The target is a mannose-6-phosphate isomerase-like protein of the cupin superfamily, from Bacillota.

Target sequence: MNYYRGISSTDYGPLSFATNVEHETKRNQNFRTALWTGSNLQMTVMCIPVYGEIGIEVHHNTDHILSVKEGQGLVKIGNYVDRLDFQQHLSAGDTIFIPAGVWHNIINSGKSPLRLSSVYAPPAHPRGTVHRTKEEEREGY

Starting nanobody, numbered sequentially along the chain: QLQLVESGGGLVQAGGSMRLSCAASRNVDIDIAGWHRQAPGKQRELVAKIAGEYTDYADSVKGRFTISRDNTKNTVYLQMNSLKVEDTAVYYCAAKMSGEVGPYWGQGTQVTVSS

Structure prediction before any mutation:
């Protein structure tokens, strides 16, 4: 393993690592912070501001699991970028499973920051990714 | 330019009712909307929010205020019943619209509740 560009002290992969994900998620202040990146899985933690969102996206080859640790979210899911017809409110303790190829968005529907942990299989972001704001993320599909 | 326009404010006696409206200037779905208020000398506070079928309210207005949305009219409403003098404030709507960047804010509408 010889790629450490953009790696902060907070991406502990691919080494064996044990932590409290709720604690890591709740203390995270970045839009996205890679917590652990391995060959087959990646966990990130996210903080989405009030009236903020992840943004409409799809991962054609990656399954995605999102778990709410704090706050209130609205998930929107569909088979087409312009038809996200399934919608569900999420709160702390809720988890949503999104298969590869399914369009989705998560919107902060609460009055405080929405704090999530996310698992990608396989990894979707570079090792050590830190996005302070959504705008630091490259958007595209 | 996409704008939010509030209407329906004015003067009302305590115990009365009033309905505020907030319309988007273009035909766009409203994903999340909220009503905020700011009384003189106070910080702006969230009063009510709606996202999908989910609604939530500040404790001070629960049971008296109802937020609703009509996406066929690109409009969010705040029904205010059993109004109190303490409800006097400038009321602002805010919304996150589908496909648009950032939240939009209206310019505000004055609600004055007289005793």

Every structure and every effect on binding described here is a computational prediction, not a measurement.

## Leucine at position 96

The first candidate, K96L in the nanobody's CDR3, is predicted to bind worse than the starting design. K96 lies against target E53 and forms a salt bridge with it, which leucine cannot do. That loss is a plausible cause, although the candidate cannot be placed reliably on the target.

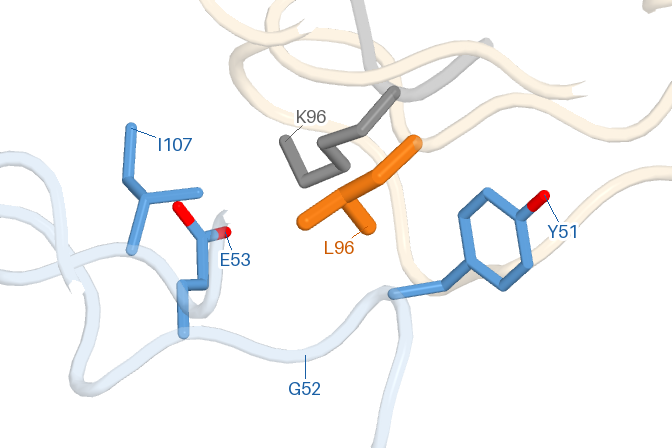
K96L beside target Y51, G52, E53 and I107, with the old side chain in gray, the new one in orange and target residues in blue. The close-ups each come from a single predicted structure, whose polar contacts are dashed; the description keeps to bonds found in a majority of the models.

## Tyrosine at position 96

K96Y is also expected to hurt. Tyrosine can donate a hydrogen bond but offers no positive charge to target E53. The modelled complex is again too uncertain to confirm this explanation, and the starting sequence remains the working design.

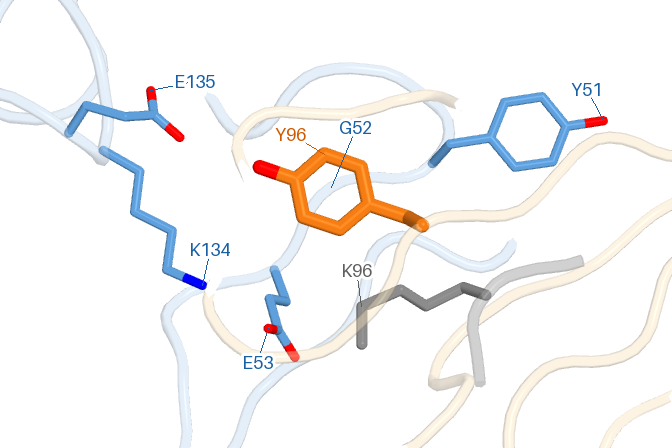
K96Y with target Y51, G52, E53, K134 and E135.

## Aspartate at position 52

With G52D in CDR2, the nanobody is predicted to bind far better. The glycine only grazes target L74 and Q87, whereas aspartate rests against L74 and forms a salt bridge with target K76. Binder D56 and Y57 also gain hydrogen bonds to target K111, suggesting that the new charge pair helps seat the whole of CDR2. G52D joins the working design.

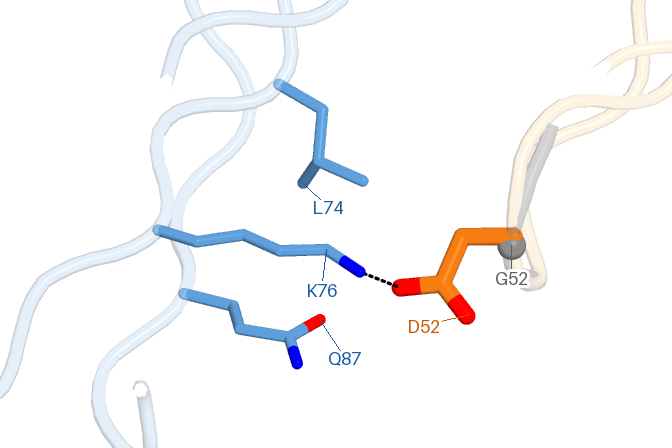
G52D near target L74, K76 and Q87, with the old binder superimposed on the new pose.

## Arginine at position 49

K49R, also in CDR2, is expected to hurt severely. The lysine hydrogen-bonds to the backbone of target V50, N108 and G110 and to the N108 side chain, while lying against V50, S109 and G110. Arginine keeps only the packing with S109 and G110. The nanobody shifts and its D52 loses the salt bridge to target K76, which pairs with binder D31 instead. The bulkier group appears to fit poorly despite its unchanged charge.

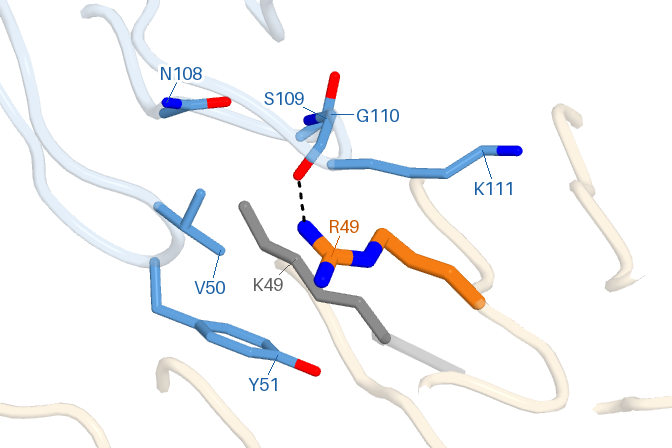
K49R among target V50, Y51 and N108 to K111.

## Methionine at position 49

Predicted binding is about the same with K49M. Methionine gives up the lysine's hydrogen bonds but nestles against target V50, Y51 and G110. Elsewhere, binder D59 gains a salt bridge with target K111, and binder K96 meets target Y51. These contacts may offset the loss, but the working design keeps K49.

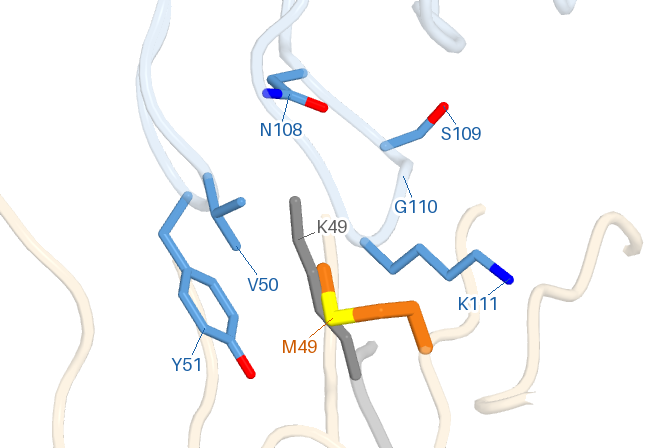
K49M with target V50, Y51 and N108 to K111.

## Glutamine at position 49

The K49Q candidate is predicted to bind worse. Glutamine engages only target G110, through packing and a backbone hydrogen bond. Binder D52 also loses its salt bridge to target K76, and binder V101 leaves target E135, so a looser hold here may unsettle other parts of the interface.

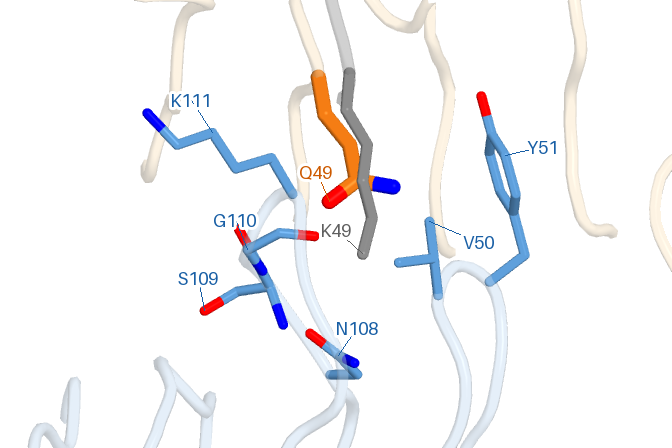
K49Q beside target V50, Y51 and N108 to K111.

## Serine at position 49

K49S is likewise expected to hurt. The lysine's network shrinks to a hydrogen bond with the backbone of target S109, and binder D52 again parts from target K76. Arginine, glutamine and serine all lose this salt bridge along with the contact to target V50, whereas methionine preserves both. The position therefore seems to suit a long, slender side chain, charged or not.

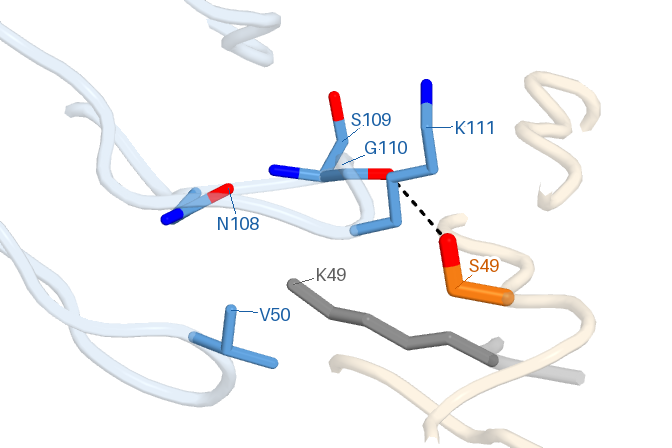
K49S near target V50 and N108 to K111.

## Isoleucine at position 34

In CDR1, G34I yields a candidate predicted to bind far worse. The glycine sits at the edge of contact with target Y51. No dependable pose emerges with isoleucine, but its branched side chain may take up space that the tyrosine needs.

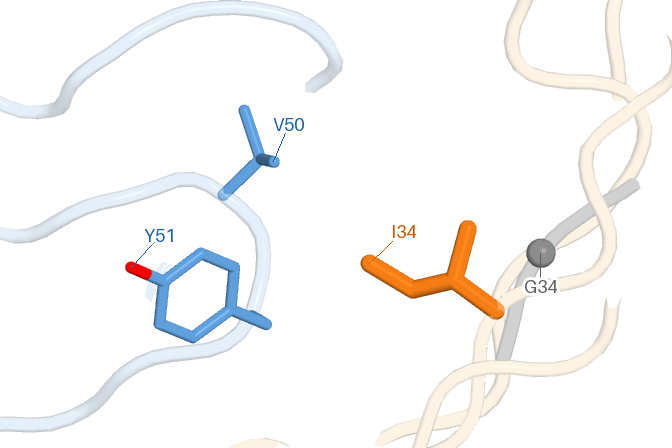
G34I with target V50 and Y51.

## Glutamate at position 34

G34E is expected to hurt greatly as well, and its contacts cannot be assigned with confidence. Since a hydrophobic and a charged replacement fare alike, lack of room beside target Y51 is the simplest inference. The working design retains G34.

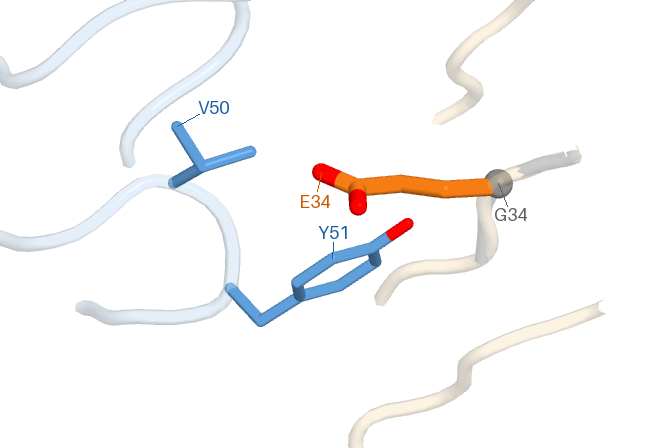
G34E beside target V50 and Y51, with the candidate superimposed on the earlier design's pose.

## Arginine at position 96

K96R leaves predicted binding essentially unchanged. In the working design, which now carries G52D, the lysine only brushes target Y51 and E53. Arginine keeps the positive charge and adds a hydrogen bond to the Y51 backbone, without evident benefit. K96 stays.

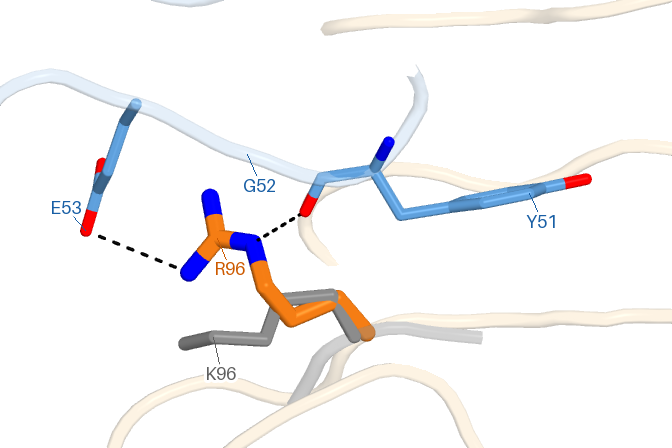
K96R with target Y51, G52 and E53.

## Leucine at position 103

The CDR3 replacement P103L is expected neither to help nor to hurt. Proline and leucine both lie against target Y51, suggesting that either nonpolar surface serves. Binder D59 gains a salt bridge to target K111 while binder V101 loses touch with target E135. The replacement is not carried forward.

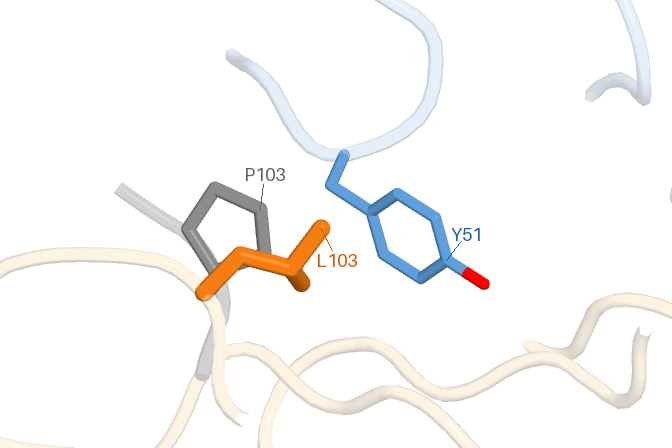
P103L next to target Y51.

## Glutamate at position 33

With A33E in CDR1, the nanobody is predicted to bind much worse. Alanine makes only marginal contact with target Y51, and the candidate has no trustworthy pose, so contacts do not explain the result. A larger, charged side chain may be hard to accommodate here.

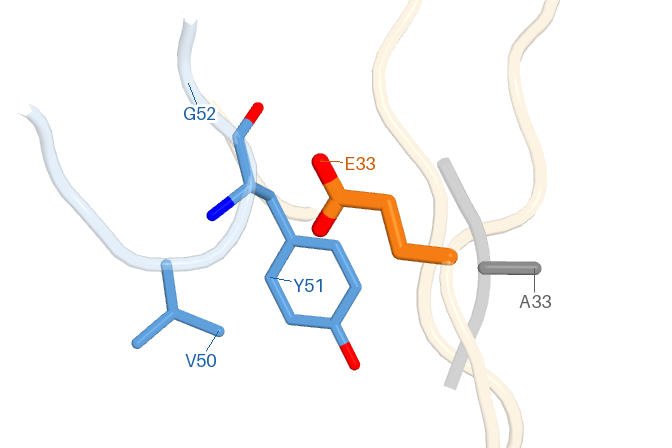
A33E near target V50, Y51 and G52, with the candidate overlaid on the earlier design's pose.

## Leucine at position 32

I32L in CDR1 is expected to hurt substantially. Isoleucine fits against target Y51, G52 and I107, while leucine keeps Y51 and I107 but misses G52. Binder K49 also loses its hydrogen bond to the side chain of target N108, and binder V101 moves off target E135. As the two residues are isomers, the position of the branch probably matters.

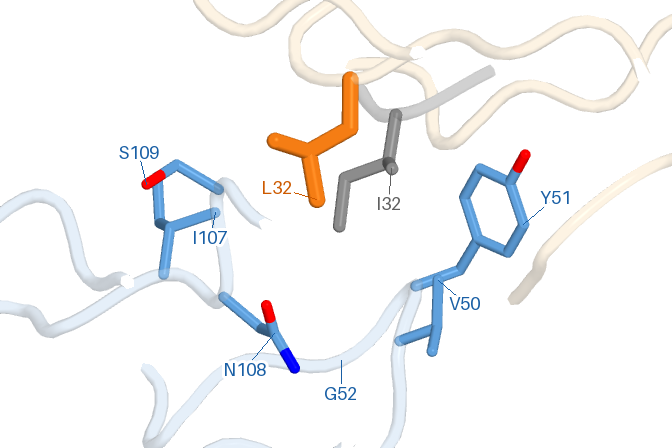
I32L among target V50 to G52 and I107 to S109.

## Valine at position 51

The A51V candidate, altered in CDR2, is predicted to bind better. Alanine contacts only target S109, whereas valine also reaches target I107. Its extra methyl groups plausibly fill a gap beside that hydrophobic side chain. A51V is added to the working design.

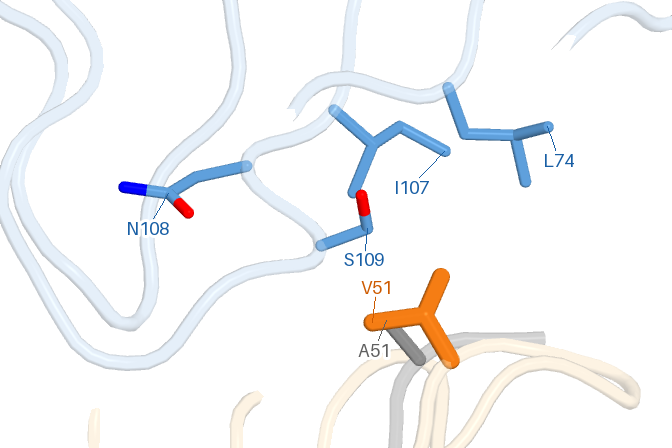
A51V with target L74, I107, N108 and S109.

## Leucine at position 31

D31L in CDR1 is expected to help. In the working design, the aspartate sits close to the like charge of target E53. Leucine removes that repulsion and rests against target E53 and I107. Further contacts form from the backbone of binder G99 to target E53, from binder K96 to target Y51, and from binder D59 to target K111. Charge relief and packing may both contribute, and the replacement is kept.

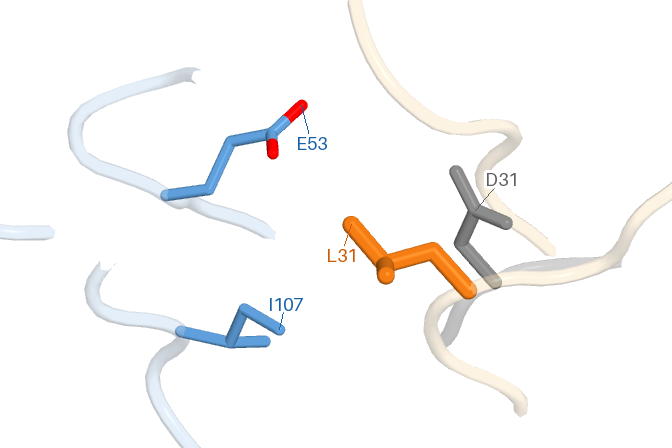
D31L beside target E53 and I107.

## Arginine at position 52

Reversing a charge with D52R gives a candidate predicted to bind far worse. Arginine still touches target L74, but the salt bridge with target K76 gives way to neighbouring positive charges. Together with the glycine comparison, this suggests that aspartate's value lies mainly in its charge.

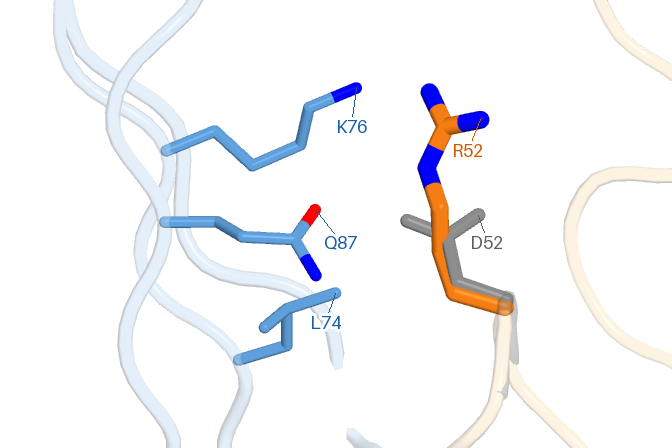
D52R with target L74, K76 and Q87.

## Aspartate at position 51

V51D is expected to hurt badly. Valine lies against target I107 and S109, while the aspartate candidate cannot be positioned reliably. Burying a carboxylate beside I107 is probably costly, consistent with the predicted preference for valine over alanine.

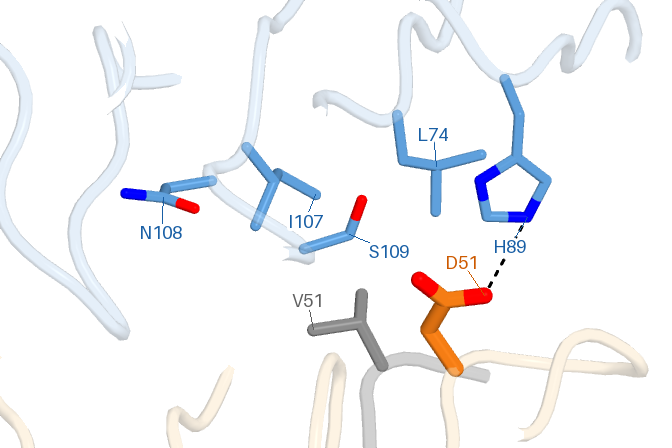
V51D near target L74, H89 and I107 to S109.

## The resulting design

The best design overall is D31L+A51V+G52D. It is predicted to bind far better than the starting nanobody, and its interface is modelled with confidence.

Final sequence: QLQLVESGGGLVQAGGSMRLSCAASRNVDILIAGWHRQAPGKQRELVAKIVDEYTDYADSVKGRFTISRDNTKNTVYLQMNSLKVEDTAVYYCAAKMSGEVGPYWGQGTQVTVSS

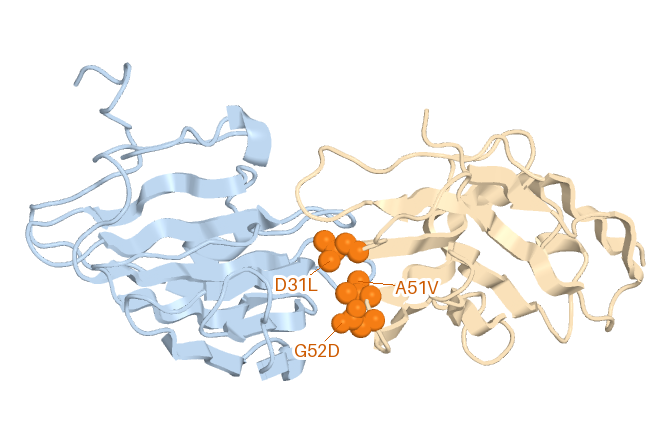
The whole final complex, with the target in pale blue, the binder in pale orange and the side chains that differ from the start as orange spheres.

The predictions favor a binder that complements the target's charges and fits closely around its Y51 and I107. Binder position 52 is best served by an acidic side chain facing target K76, and position 96 by a basic one near target E53. Around target I107 the preference is for nonpolar binder residues, with leucine at 31, isoleucine at 32 and valine at 51. Binder position 49 suits a long, unbranched lysine or methionine that reaches target V50, and position 103 accepts proline or leucine against target Y51. Binder H36 also holds target Y51, and binder D56, Y57 and D59 engage target K111, although no replacement tests these positions.

On the binder, the predictions disfavor enlarging G34, placing an acid at 31, 33 or 51, putting a positive charge at 52, or exchanging the charge at 96 for leucine or tyrosine. Glutamine and serine suit position 49 poorly, and even the chemically conservative I32L and K49R are expected to hurt greatly, which suggests that shape matters at these sites as much as chemical class.